Q: The target is a dioxygenase: MRPIFHLSFPVTNMETAIHFYVSHLGAEVGRQAETFTDILLFGAQITLQNDSGNVTAPMPRSRHFGATIAWDHWERLAHAFKDEAFVVEPAKVSYQGQPIEQGKFMLRDPSSNFIEIKAYRSPSDVLGALADQ

The starting nanobody, numbered sequentially along its chain, is: QVQLQESGGGLVQAGGSLRLSCAASGTILSRNTVGWYRQAPGKERELVAGILTARLRTYADSVKGRFTISRDNAKNTVYLQMNSLKPEDTAVYYCAVYERLDEETILRITYWGQGTQVTVSS

A: All structures and binding effects here are inferred by computation, not observed in experiments.

Q: The binder's R108, in CDR3, lies against target S23 and H24, with a backbone-to-backbone hydrogen bond to H24. How would you characterise R108T?

A: Unfavourable: predicted binding suffers. The model cannot place this variant reliably. Threonine may be too short to replace arginine's packing.

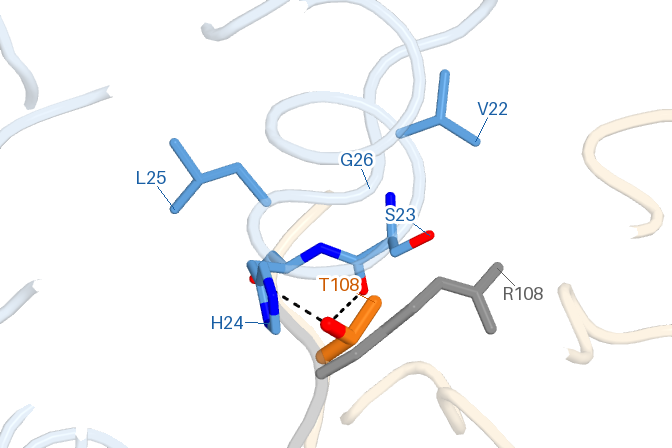
R108T near target S23 and H24, with the old side chain gray, the new one orange and target residues blue. Here and below, any dashes link polar atoms that lie close in one sampled model; the text counts only contacts that most of the models share.

Q: G50, in CDR2, only grazes target H19. Does G50D make a weaker binder?

A: Yes, a weaker one is predicted, with no dependable pose. A charged side chain may not fit where glycine had none.

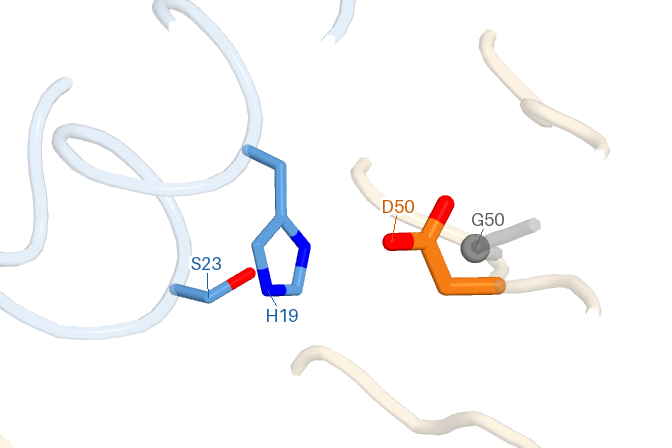
G50D near target H19 and S23.

Q: Back at the binder's R108, beside target S23 and H24, what is your verdict on R108A?

A: Unfavourable; computed binding goes down and the pose is uncertain. Alanine can still form backbone hydrogen bonds, so the loss points to the side chain.

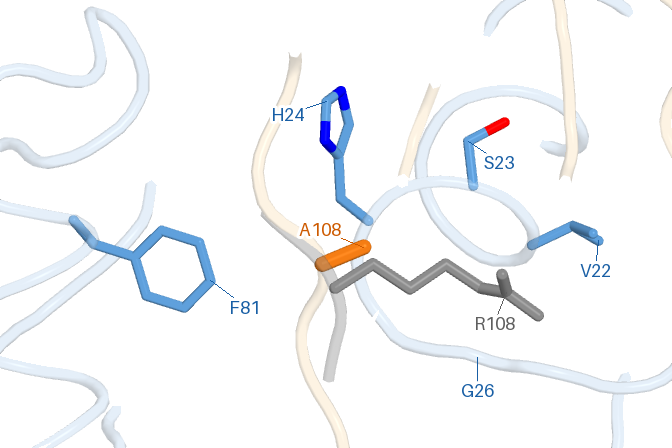
R108A near target S23 and H24.

Q: Is R108S, at that same contact, likely to make the binder stickier?

A: No, it is predicted to be less sticky, again without a settled pose. Small residues, polar or not, seem inadequate here.

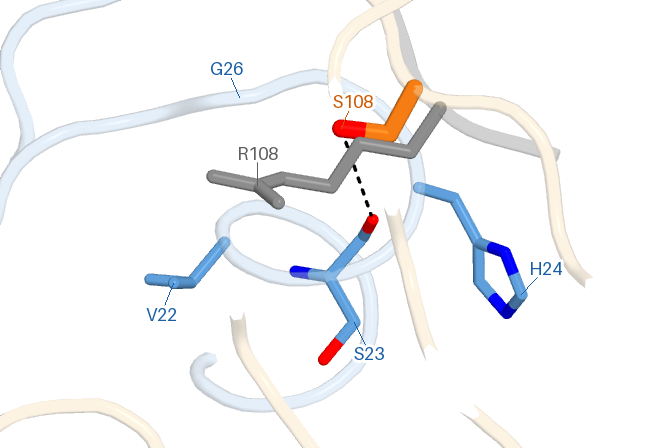
R108S near target S23 and H24.

Q: Binder L56 touches target V29, T105 brushes H73, and I109 rests on A80. After L56M, T105R and I109V together, does it attach better?

A: No, it is expected to attach less well. With no trustworthy pose, no single substitution can be blamed. The starting sequence remains the working design.

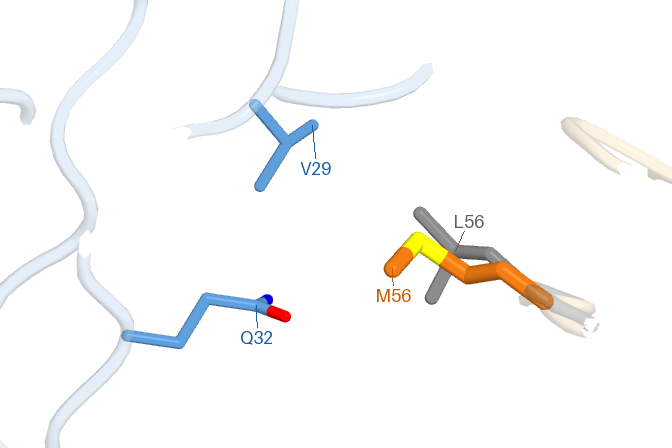
L56M, overlaid on the earlier design's pose, near target V29 and Q32.

Q: L107, in CDR3, contacts target L25 and L77. Does binding go down after L107F?

A: No, predicted binding rises greatly, and this becomes the working design. F107 keeps both contacts and also reaches target F42 and I117. The larger ring probably fills this hydrophobic pocket more completely. Nearby, binder E104 gains a hydrogen bond to target H73, and I106 meets target L25.

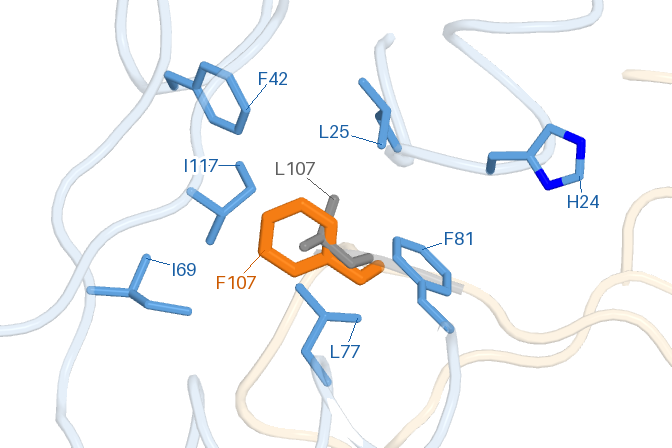
L107F among target L25, F42, L77 and I117.

Q: Binder T110 makes only glancing contact with target H24 and E84. What is the effect of T110K?

A: Modelled binding suffers. The lysine forms a salt bridge with E84 and leans on H24, but binder L52 loses target V22 and binder R108 loses its packing against H24. The new charge pair may cost more in fit than it returns.

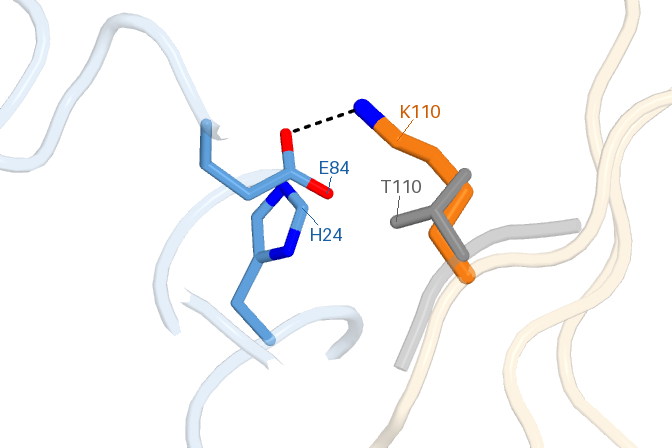
T110K near target H24 and E84.

Q: Binder F107 sits among target L25, F42, L77 and I117. Does F107S weaken binding?

A: Yes, it is predicted to be far weaker, and no reliable pose emerges. Phenylalanine beats both leucine and serine, suggesting that the pocket rewards hydrophobic bulk.

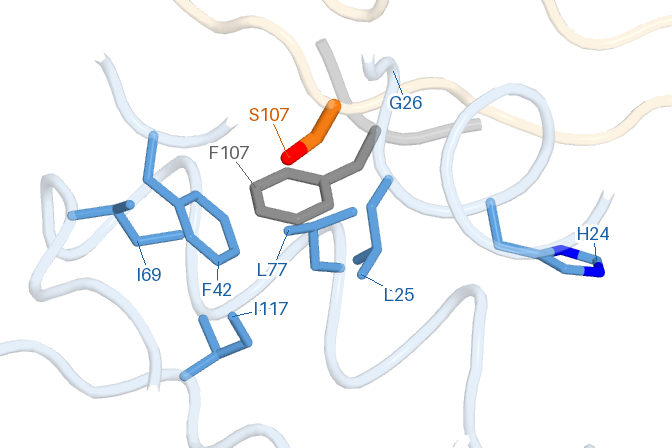
F107S near target L25, F42, L77 and I117.

Q: Binder E104 hydrogen-bonds to target H73, I106 touches L25 and F42, and I109 touches A80. What is the verdict on E104D, I106P and I109Y together?

A: Unfavourable; predicted binding falls. D104 still touches H73 but loses the hydrogen bond, perhaps because it is shorter. P106 contacts target G26 instead, and Y109 stays on A80. Their separate effects are unknown.

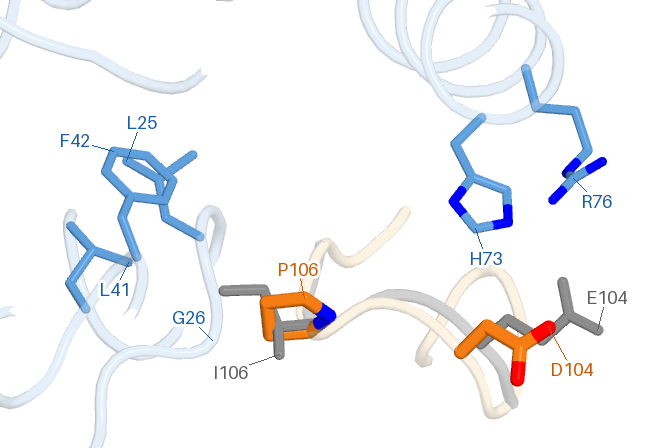
I106P and E104D near target L25, G26, F42 and H73.

Q: Binder T33 skims target V22 and S23, L56 touches V29, and T58 touches E15. Is the combination of T33R, L56V and T58Y likely to be stickier?

A: No, it is computed to be much less sticky, and its placement is unresolved. Larger residues at 33 and 58 could crowd the interface, but this round isolates neither.

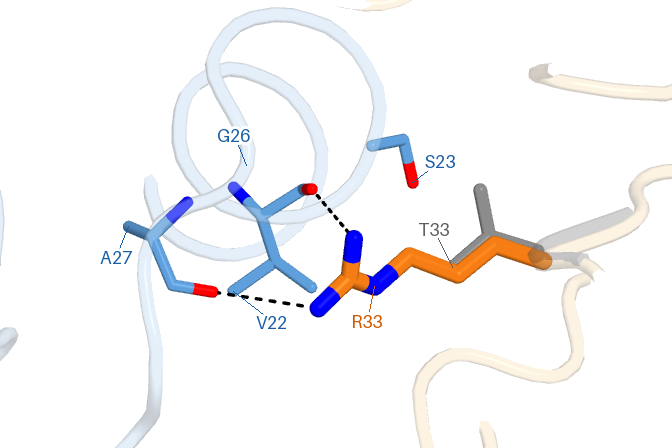
T33R near target V22 and S23.

Q: Binder I109 rests on target A80. After I109R, does the binder attach better?

A: No, the prediction is about as before, so I109 stays. Arginine also touches A80, while binder L101 trades target R76 for A80, apparently an even exchange.

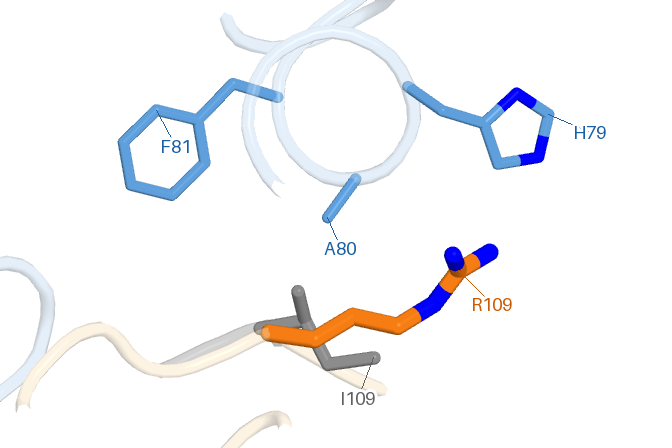
I109R near target H79, A80 and F81.

Q: The binder's R108 still lies against target S23 and H24, hydrogen-bonded through its backbone. Does binding go down after R108L?

A: Yes, it goes down in the model. Leucine keeps both contacts and the hydrogen bond, so those do not explain the drop. Arginine outperforms every replacement tried, perhaps through its length or charge.

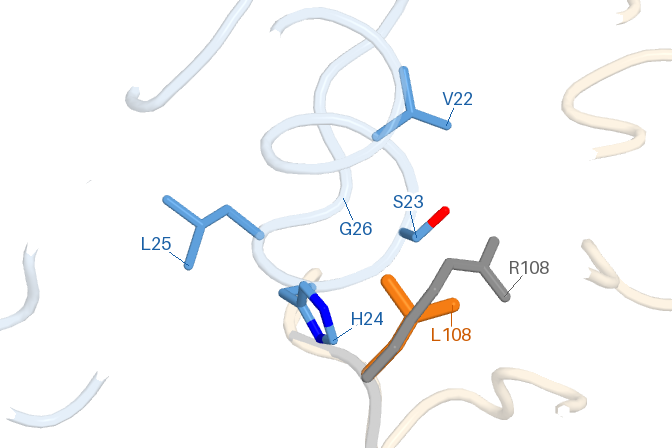
R108L near target S23 and H24.

Q: Binder T33 skims target V22 and S23. Y98 hydrogen-bonds to target H19 and lies against H19, S23 and H24, while I106 touches L25 and F42. How would you characterise T33N, Y98H and I106P together?

A: Favourable: predicted binding improves, and all three enter the working design. N33 remains a light contact, H98 keeps only S23, and P106 moves to target G26. Binder T58 now touches and hydrogen-bonds to target H19, while L56 leaves V29.

The binder may settle differently around H19, and proline may stiffen CDR3. But I106P also appeared in a losing combination, and no substitution earns the credit alone.

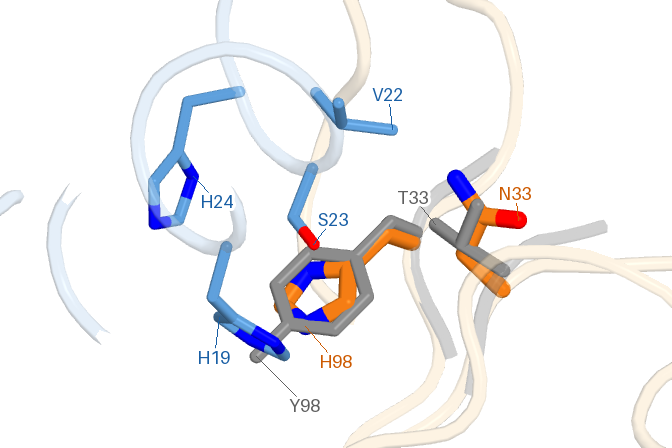
Y98H and T33N near target H19, V22, S23 and H24.

Q: In this working design, I109 still touches target A80. Does I109R now make a weaker binder?

A: Not weaker; it is predicted to be far stronger, and is kept. R109 stays on A80, and binder L101 reaches A80 too. Yet F107 loses target I117, and binder E104 approaches the like-charged target D72, so the contacts do not explain so large a gain. The same substitution was neutral earlier, so its value appears to depend on the changes made since.

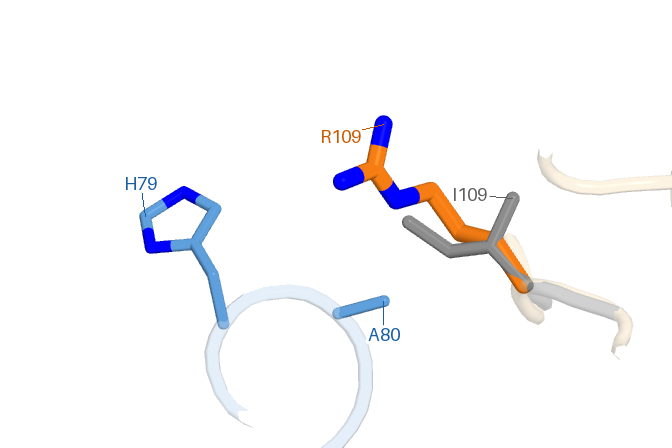
I109R near target H79 and A80.

Q: Binder H98 touches target S23. What verdict would you give H98S?

A: Neutral; computed binding is flat, and H98 stays. Serine keeps the contact and adds a hydrogen bond to the S23 backbone, which may offset its smaller size.

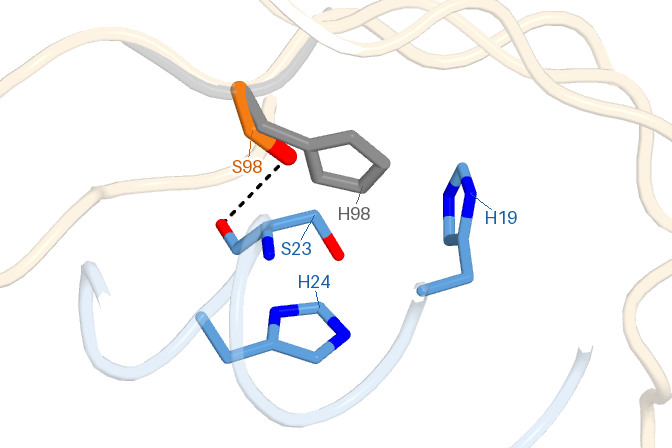
H98S near target H19, S23 and H24.

Q: Binder L101 lies across target R76, L77 and A80. Is L101F likely to be stickier?

A: No, it is expected to be less sticky. Phenylalanine touches the same residues, but binder F107 loses target I69 and binder R108 loses its packing against H24. Extra bulk on this helix surface probably displaces the rest of the loop.

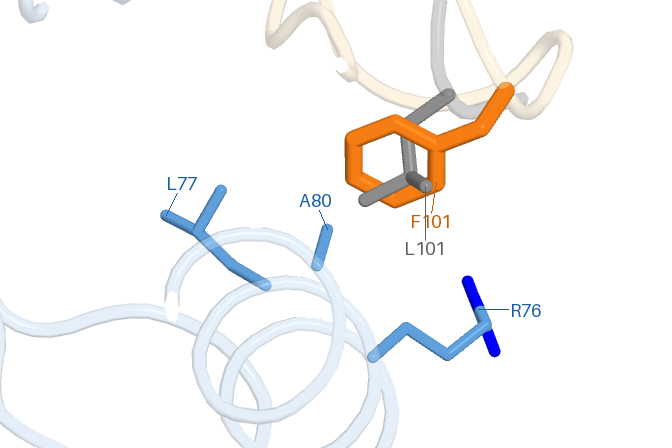
L101F against target R76, L77 and A80.

Q: Binder N33 lightly touches target V22 and S23. After N33Y, does the binder attach better?

A: No, it is predicted to attach about as before, and N33 stays. Tyrosine rests against V22, and binder K64 gains packing with target E15, but these additions seem to matter little.

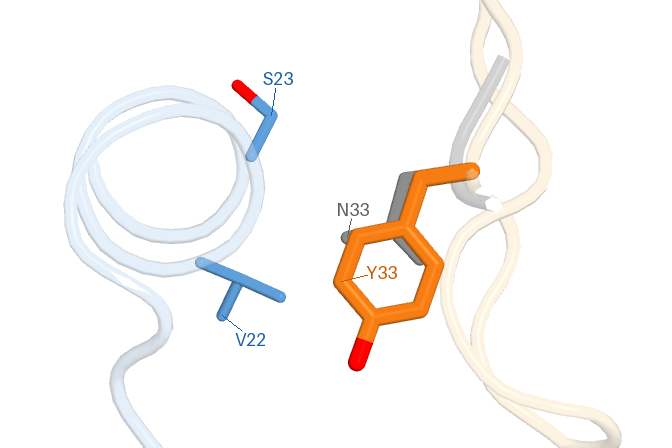
N33Y near target V22 and S23.

Q: Which design is best overall?

A: The one carrying T33N, Y98H, I106P, L107F and I109R. Its predicted binding is far better than the start's, and its interface is modelled with confidence.

Its sequence is: QVQLQESGGGLVQAGGSLRLSCAASGTILSRNNVGWYRQAPGKERELVAGILTARLRTYADSVKGRFTISRDNAKNTVYLQMNSLKPEDTAVYYCAVHERLDEETPFRRTYWGQGTQVTVSS

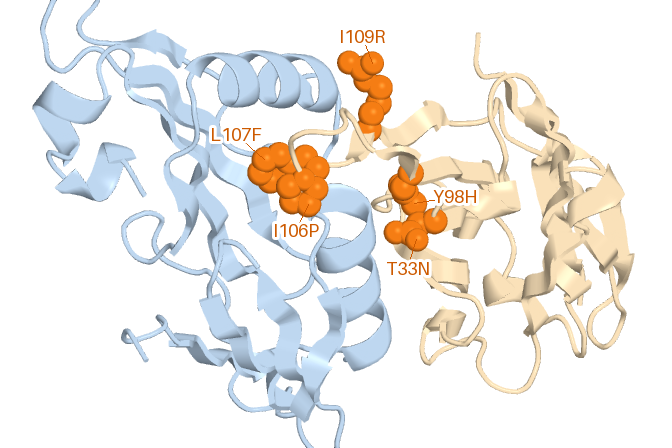
The final complex, with the target pale blue, the binder pale orange and side chains that differ from the start as orange spheres.

Q: What does this target want from a binder?

A: The predictions favour a CDR3 anchored by a large hydrophobic residue, F107, among target L25, F42, I69 and L77. Beside it they favour arginine at binder position 108, against target S23 and H24, and leucine over phenylalanine at 101. Arginine at 109, over target A80, helps only in the later background. Acidic binder D102 and E104 form salt bridges with target R76.

The other side of the modelled interface centres on target H19, which hydrogen-bonds to binder Y37 and T58 and touches hydrophobic L47 and L52. Binder K64 pairs with target E15. Positions 33 and 98 appear to tolerate some variety.

The predictions argue against small residues at binder positions 107 and 108, aspartate at 50, and lysine at 110, whose new salt bridge comes with lost packing elsewhere.